Engineer: The target is a dynein light chain from Oligohymenophorea: MNHEPEVKATDMEEDMIKRVKEIAINAVKEYKQEKQIAHYIKYEFDKIDGYGWNCIVGRNFGSHIIHQTKKYIFFKINELCLLLWKA

The starting antibody Fv, with VH and VL each numbered sequentially, is: VH: QVQLQQSGPRLVRPSQTLSLTCAISGDSNEDDPIKESWIRQSPSRGLEWLGRTSVHSPEVNYYAVSVKSRITVNPDTSRNQFTLQLNSVTPEDTALYYCARRVFDIDTDELSVYWGQGTLVTVSS VL: QSALTQPASVSGSPGQSITISCTGTSSDVRYMYYISWYQQHPDKAPKVLLYDVIRRPSGVSSRFSGSKSGNTASLTISGLQAEDQADYHCSSYLNNKILVFGGGTKLTVL

This is the structural model for those sequences.
Amino acid sequence: MNHEPEVKATDMEEDMIKRVKEIAINAVKEYKQEKQIAHYIKYEFDKIDGYGWNCIVGRNFGSHIIHQTKKYIFFKINELCLLLWKA
Amino acid sequence: QVQLQQSGPRLVRPSQTLSLTCAISGDSNEDDPIKESWIRQSPSRGLEWLGRTSVHSPEVNYYAVSVKSRITVNPDTSRNQFTLQLNSVTPEDTALYYCARRVFDIDTDELSVYWGQGTLVTVSS
Amino acid sequence: QSALTQPASVSGSPGQSITISCTGTSSDVRYMYYISWYQQHPDKAPKVLLYDVIRRPSGVSSRFSGSKSGNTASLTISGLQAEDQADYHCSSYLNNKILVFGGGTKLTVL
């Protein structure tokens, strides 16, 4: 099973993008429900970069959000869309 | 109220396989992240985590390096239990063995950790 | 050798505050993100007091508090009581996969 994240949009620095990919790969390996995946990713980012992170995981959604500079990424793993940001 | 009840032998001979079972009773939220582990305790080694499995992805298991070549933790969600198998035991495996279930409330991130009653296993001739 | 080091014992008198340290022995500071503390009375299973350094589960007294500075986490017990006499263990996950325990600290209430 290929879990390689495909970045669609971001203003993050490359080292943060690598962290997102590692954490997201672990999340989809461990959990099947979108809610559990989102919880895991938000939880990990709150630990490493401080509280205030938000995560949406789903197959088809629209979004309109406000985010801190360099704290936004939208990416896919297979058919899952993942949006992660810090407001 | 979650409860963990352990069963298994208290005496095992060197080179044999130690097998323990942890039966779980009580309600749980299907959405909550859950991990099930075995931990042992001895005077010389203190608490030692051995390994864990996930209710959500039973094929995803992690084991302590010190026992990785000899250990299997097996979930059995249909019987609401999980087991430990530790192969090729020696007297150094003599310890008080605990099972544990770690549950995060998905809405509040509150951690609950439930422990079995403990099983003192002696490895001796 | 445990990846987390604790003092073997500490002591204090009723009403005092005491602190138990838990120091990572690895240069990998990620151990310190997930520090938990467990209290264990004789012949009983451990009970979680704190997780994620500072988080306290429901039912745990606010006399127990946690902190982290650099590569050391601390459990502080204020208003020390006789029933606080127990063993205290720190633990952490490495990369949310491998759990490690410190060597444990025996707290004696004088």

Analyst: All the structures and binding effects we discuss are computed predictions, not measurements.

Engineer: What verdict would you give VH S57Y, in CDR-H2?

Analyst: Unfavourable; predicted binding drops sharply. VH Ser57 hydrogen-bonds to the backbone of target Lys29 and Glu30 and rests against Glu30. The tyrosine mutant cannot be placed reliably, so I can only infer that a large ring does not fit so near the target's backbone. The starting design remains the incumbent.

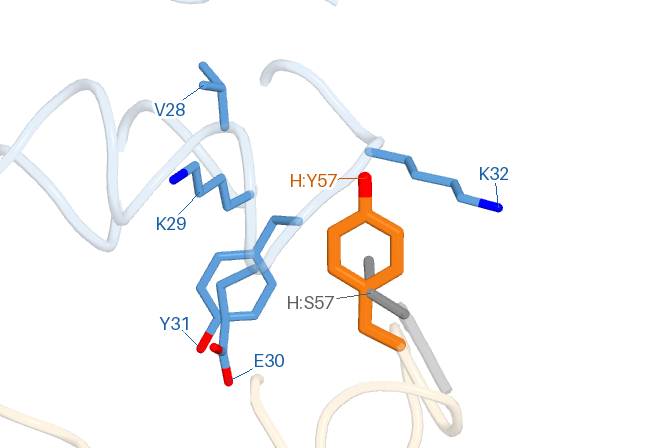
VH S57Y beside target Val28 through Lys32, with the old side chain gray, the new one orange and the target's residues blue. These views use one predicted model apiece and draw its polar contacts as dashes; the description keeps to bonds found in a majority of the models.

Engineer: I only have budget for mutants that improve binding. Does VH I106L, in CDR-H3, qualify?

Analyst: It doesn't; predicted binding is far weaker. VH Ile106 lies against target Lys35, Gln36 and His39. Leucine is the same size but branches farther from the backbone, so shape may matter here, though the mutant's pose is too uncertain to show how.

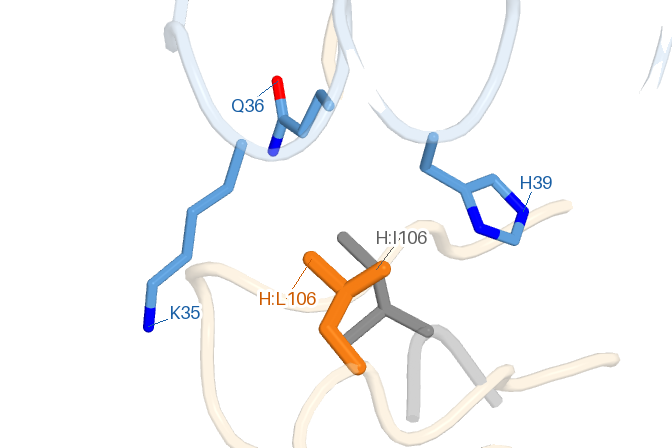
VH I106L with target Lys35, Gln36 and His39.

Engineer: Is the VH P33L mutant, in CDR-H1, predicted to be the better binder?

Analyst: Yes, predicted better, and it becomes the incumbent. Proline touches only target Tyr31, while leucine also reaches Gln36 and His39, probably burying more surface. Elsewhere, VH Asp31 gains a hydrogen bond to target Gln33, VH Val60 meets target Glu30, and VH Asp109 settles against target Tyr43.

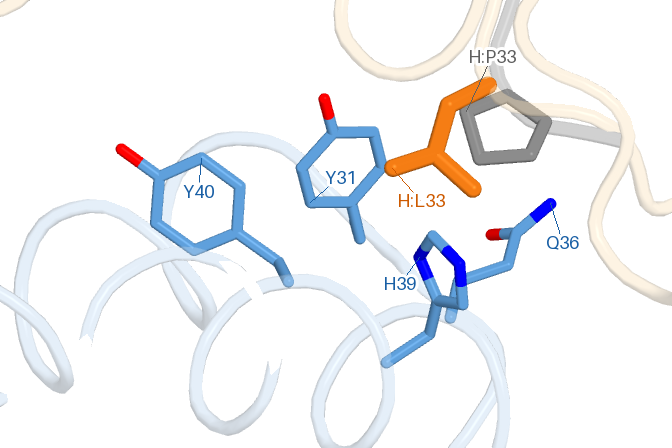
VH P33L with target Tyr31, Gln36, His39 and Tyr40.

Engineer: What is your verdict on VH F104M, in CDR-H3?

Analyst: Favourable; predicted binding goes up, and the mutation is kept. Phenylalanine contacts target His39 and Tyr43, whereas methionine here contacts only His39. VL Arg55 also no longer sits near the like charge of target Lys47. A flexible side chain may let the interface settle more comfortably, but the local contacts alone don't explain the gain.

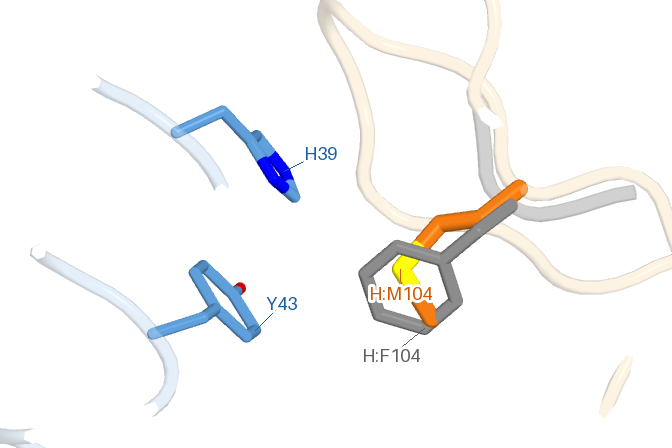
VH F104M with target His39 and Tyr43.

Engineer: Does VL R55P, in CDR-L2, qualify for my budget?

Analyst: It doesn't; predicted binding is flat. In the incumbent, VL Arg55 has no lasting contact with the target, and proline makes none either. VH Leu33 picks up a contact with target Tyr40 to no evident benefit, so arginine stays.

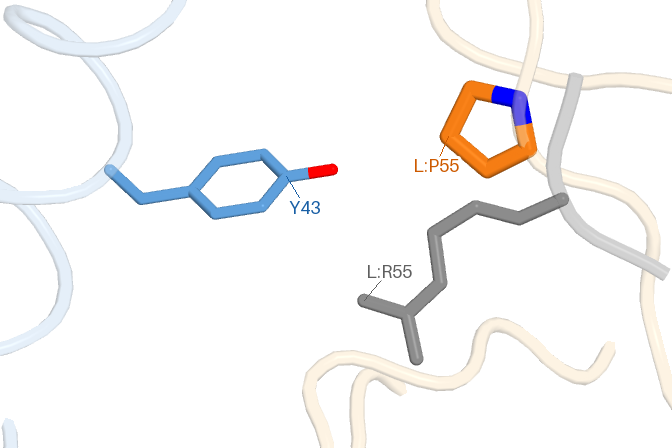
VL R55P with target Tyr43.

Engineer: Is VL N96H, in CDR-L3, predicted to bind better?

Analyst: No, predicted comparable. Asparagine touches target Glu44 and hydrogen-bonds to it. Histidine does both and also leans on target Tyr40. Either polar side chain seems able to serve the acid, and the incumbent keeps asparagine.

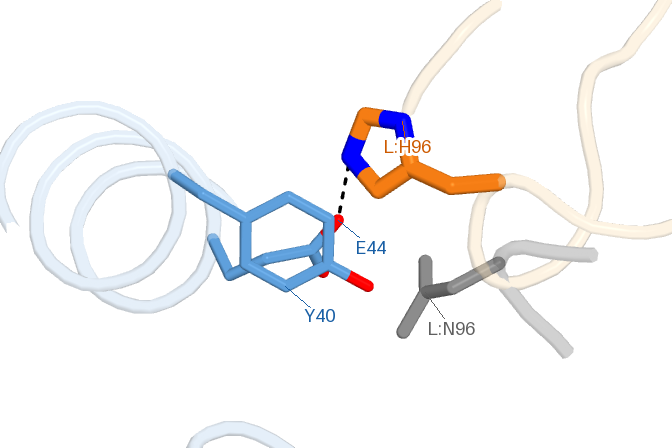
VL N96H with target Tyr40 and Glu44.

Engineer: How would you judge VH D109M, in CDR-H3?

Analyst: Unfavourable; computed binding falls steeply. VH Asp109 hydrogen-bonds to target His39 and lies against Tyr43. Methionine keeps the tyrosine contact but loses the bond, and VH Ser57 loses its bond to the backbone of target Glu30. Nonpolar contact apparently cannot replace what the carboxylate supplies.

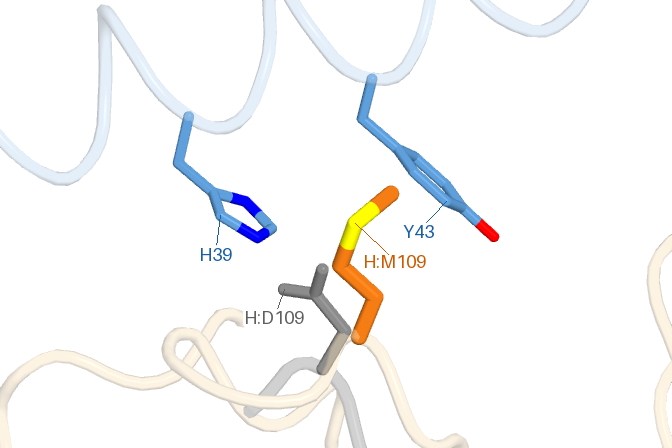
VH D109M with target His39 and Tyr43.

Engineer: Does VH L33S earn a place in the budget?

Analyst: It doesn't; predicted binding goes down a long way. Serine hydrogen-bonds to target Tyr31 but gives up leucine's packing across Tyr31, Gln36 and His39. VH Asp31 loses its bond to target Gln33, and VH Ser54 and Val60 stop packing against target Glu30, although VH Lys35 gains a salt bridge there. Nonpolar bulk looks more valuable at this position than a hydroxyl.

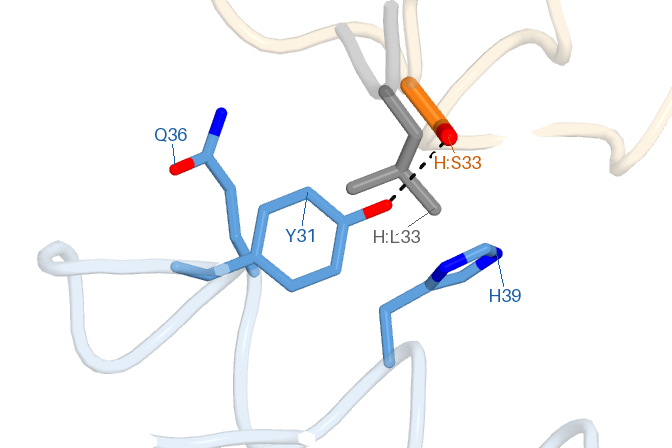
VH L33S with target Tyr31, Gln36 and His39.

Engineer: Is VH K35H, in CDR-H1, expected to beat the incumbent?

Analyst: Yes, predicted better, and it is carried forward. Lysine only grazes target Glu30 and Tyr31, while histidine hydrogen-bonds to both and packs against Glu30. Its compact ring probably positions polar atoms better than the long, mobile lysine. VL Asn95 also gains a backbone hydrogen bond to target Tyr40, and VL Lys97 bonds to target Asn26, while VL Asp52 loses its packing against target Lys47.

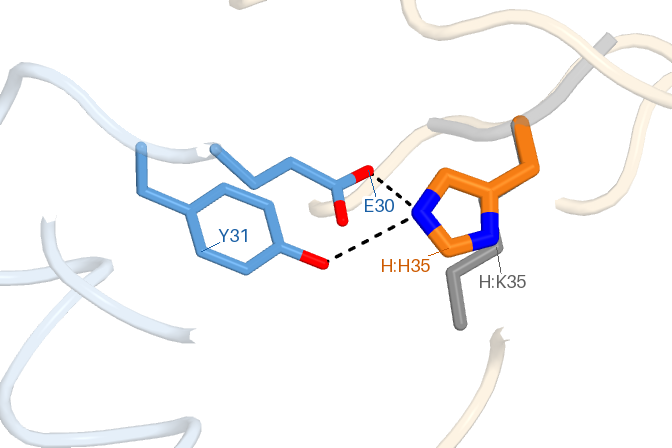
VH K35H with target Glu30 and Tyr31.

Engineer: What verdict does VH S112T, in CDR-H3, get?

Analyst: Neutral; predicted binding is flat. Neither serine nor threonine consistently touches the target, so the extra methyl group presumably has little to act on. Serine stays.

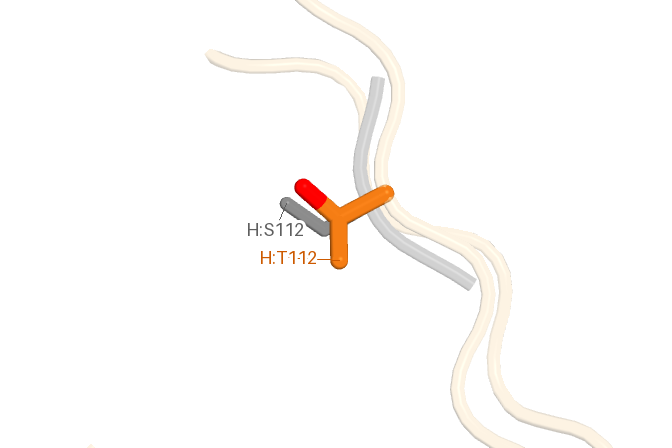
VH S112T, with no target residue close enough to draw.

Engineer: Would VL D52N, in CDR-L2, qualify as an improvement?

Analyst: It wouldn't; modelled binding is much weaker. VL Asp52 forms a salt bridge with target Lys47 and both touches and hydrogen-bonds to Tyr43. Asparagine has a similar shape without the charge, and merely brushes that tyrosine. Other contacts rearrange, with VL Tyr34 losing its bond to target Glu44 and VL Tyr33 moving from target Ile48 to Gly50. The charge seems to hold this side of the interface in place.

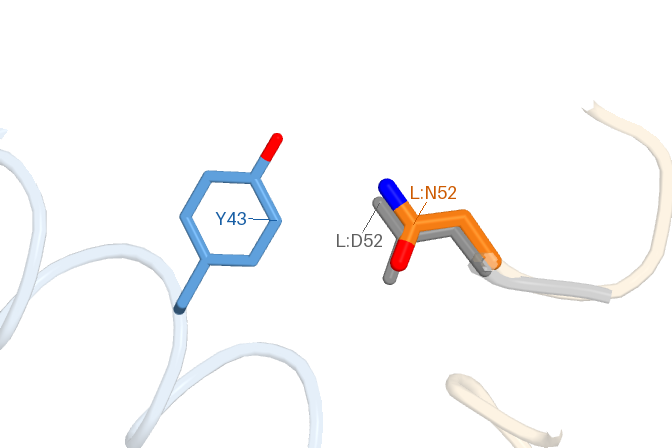
VL D52N with target Tyr43, the old binder laid onto the new pose.

Engineer: Is the VH I106Q mutant predicted to be the better binder?

Analyst: No, predicted worse. Isoleucine's packing against target Lys35, Gln36 and His39 dwindles to glancing contact with Lys35 and His39, and added packing elsewhere does not compensate. Taken with the leucine result, this suggests a preference for isoleucine's particular nonpolar shape.

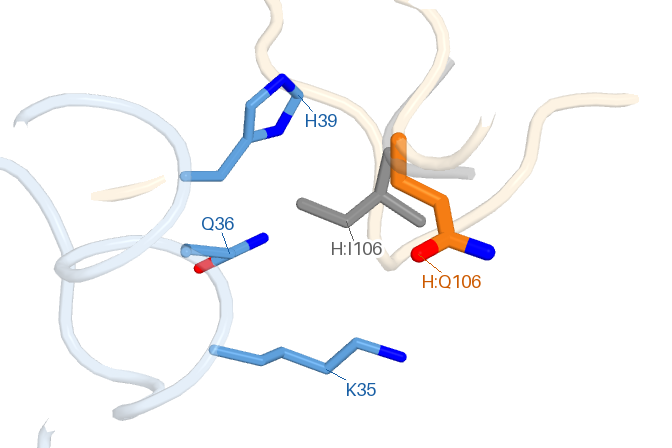
VH I106Q with target Lys35, Gln36 and His39.

Engineer: What verdict would you give VL L94P, in CDR-L3?

Analyst: Favourable; predicted binding rises, making this the incumbent. Neither residue has a sustained target contact. Next door, VL Asn95 gains a hydrogen bond to target Glu44, while VL Asn96 loses a contact it has by now made with target Tyr40. Proline restricts the backbone, so it may act indirectly by shaping the loop.

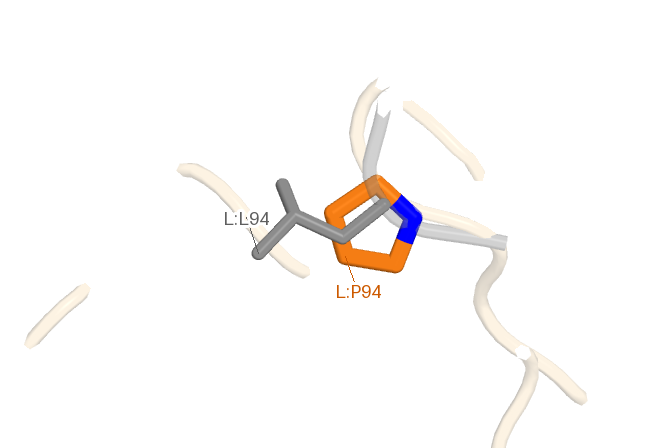
VL L94P, with no target residue near enough to show.

Engineer: Is VH H35L worth my budget?

Analyst: It isn't; predicted binding drops heavily. Leucine cannot make histidine's hydrogen bonds to target Glu30 and Tyr31, and it hardly reaches Glu30. VH Met104 regains contact with target His39, which has lapsed in the incumbent, but that is not enough. With lysine also behind histidine, well-placed hydrogen bonds seem to be what counts here.

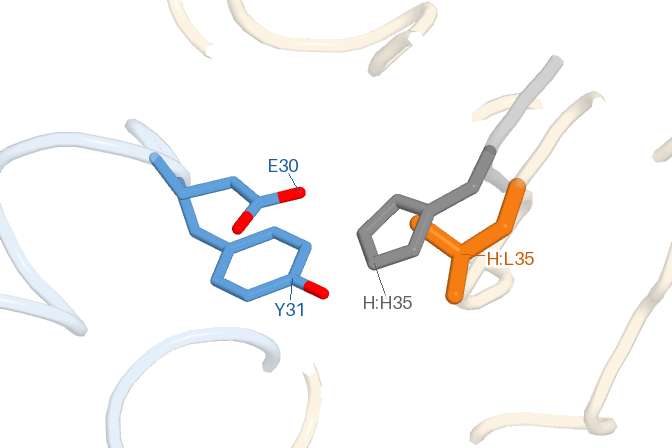
VH H35L with target Glu30 and Tyr31.

Engineer: Is VL Y33N, in CDR-L1, predicted to bind more tightly?

Analyst: No, predicted comparable, so tyrosine stays. Its ring lies against target Lys47 and Ile48. Asparagine instead hydrogen-bonds to the backbone of that lysine, while VL Arg30 takes up contact with target Ile48. The exchange appears roughly even.

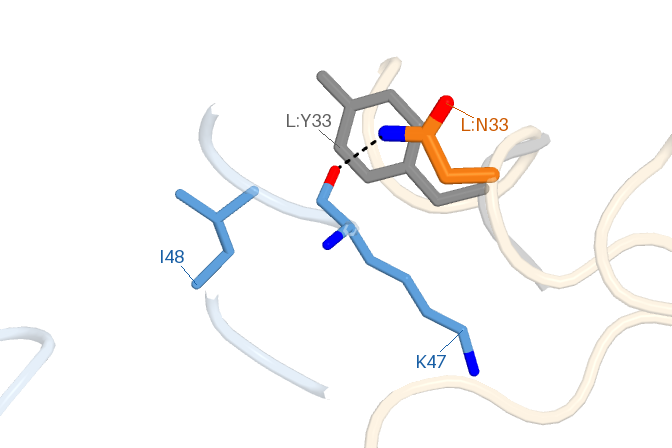
VL Y33N with target Lys47 and Ile48.

Engineer: And your verdict on VH D109W?

Analyst: Unfavourable; expected binding is far lower. Tryptophan presses against target His39 and Lys42 but gives up aspartate's hydrogen bond to His39 and its contact with Tyr43. As with methionine, a larger, greasier side chain seems a poor trade for that polar interaction.

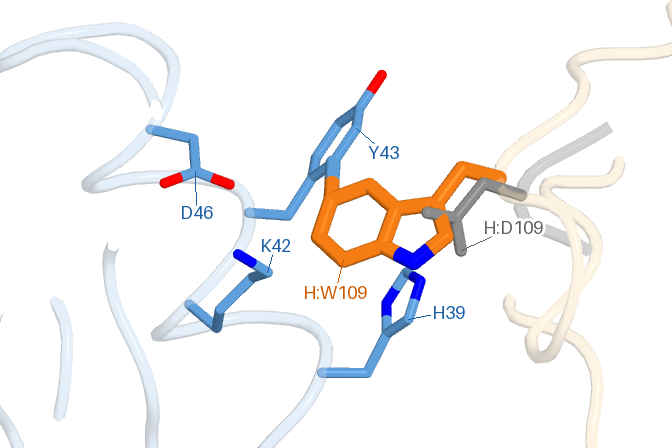
VH D109W with target His39, Lys42, Tyr43 and Asp46.

Engineer: Does VL Y34K, in CDR-L1, qualify for the budget?

Analyst: It doesn't; predicted binding goes down. Tyrosine hydrogen-bonds to target Glu44 and packs against both Glu44 and Lys47. Lysine forms a salt bridge with that glutamate and still touches target Lys47, but VL Asn95 loses its own bond to target Glu44. The new charge pair probably cannot repay the loss of the ring and that bond.

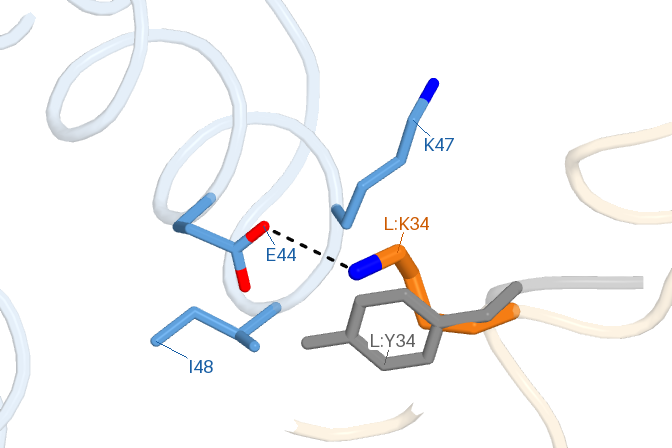
VL Y34K with target Glu44, Lys47 and Ile48.

Engineer: Is VH H56F, in CDR-H2, predicted to be the better binder?

Analyst: No, predicted worse. Histidine rests on target Tyr31, and phenylalanine keeps that contact while adding Gln36. Across the interface, VL Tyr33 loses touch with target Lys47. These changes don't clearly explain the decline.

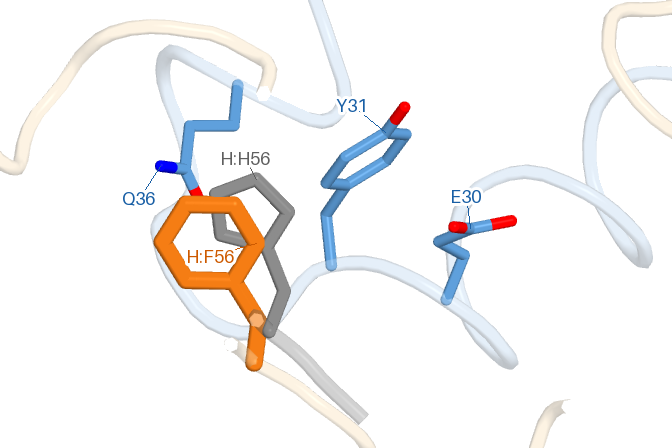
VH H56F with target Glu30, Tyr31 and Gln36.

Engineer: Which design comes out best overall?

Analyst: The one carrying VH P33L, VH K35H, VH F104M and VL L94P. It is predicted to bind far better than the start, with a confidently modelled interface.

Its sequence is: VH: QVQLQQSGPRLVRPSQTLSLTCAISGDSNEDDLIHESWIRQSPSRGLEWLGRTSVHSPEVNYYAVSVKSRITVNPDTSRNQFTLQLNSVTPEDTALYYCARRVMDIDTDELSVYWGQGTLVTVSS VL: QSALTQPASVSGSPGQSITISCTGTSSDVRYMYYISWYQQHPDKAPKVLLYDVIRRPSGVSSRFSGSKSGNTASLTISGLQAEDQADYHCSSYPNNKILVFGGGTKLTVL

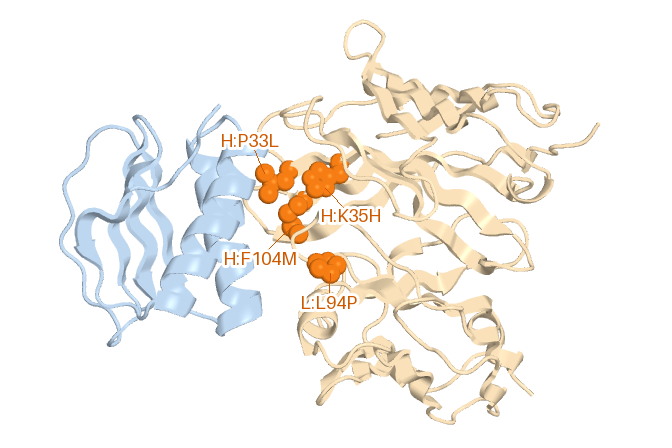
The whole final complex, with the target pale blue, the binder pale orange and the side chains that differ from the start as orange spheres.

Engineer: So what does this target want from a binder?

Analyst: Around target Glu30 and Tyr31, the predictions favour precisely placed polar groups: hydrogen bonds from VH His35, Ser54 and Ser57, and a salt bridge from VH Arg52. Over target Gln36 and His39, they favour the branched nonpolar side chains of VH Leu33 and Ile106, with VH Asp109 bonding to that histidine. VH Met104, which rests on target Tyr43 in the final model, is preferred to phenylalanine.

Along target Tyr43, Glu44 and Lys47, they favour the negative charge of VL Asp52 and the ring and hydroxyl of VL Tyr34, with VL Pro94 perhaps helping VL Asn95 reach the glutamate. VL positions 33, 55 and 96 and VH position 112 tolerate the mutations tried.

They argue against tyrosine at VH 57, phenylalanine at VH 56, shrinking VH Leu33, reshaping VH Ile106, neutralising VL Asp52, or trading the hydrogen bonds of VH His35 or Asp109 for hydrophobic side chains. An added contact or salt bridge does not by itself improve predicted binding, so weigh it against what it displaces.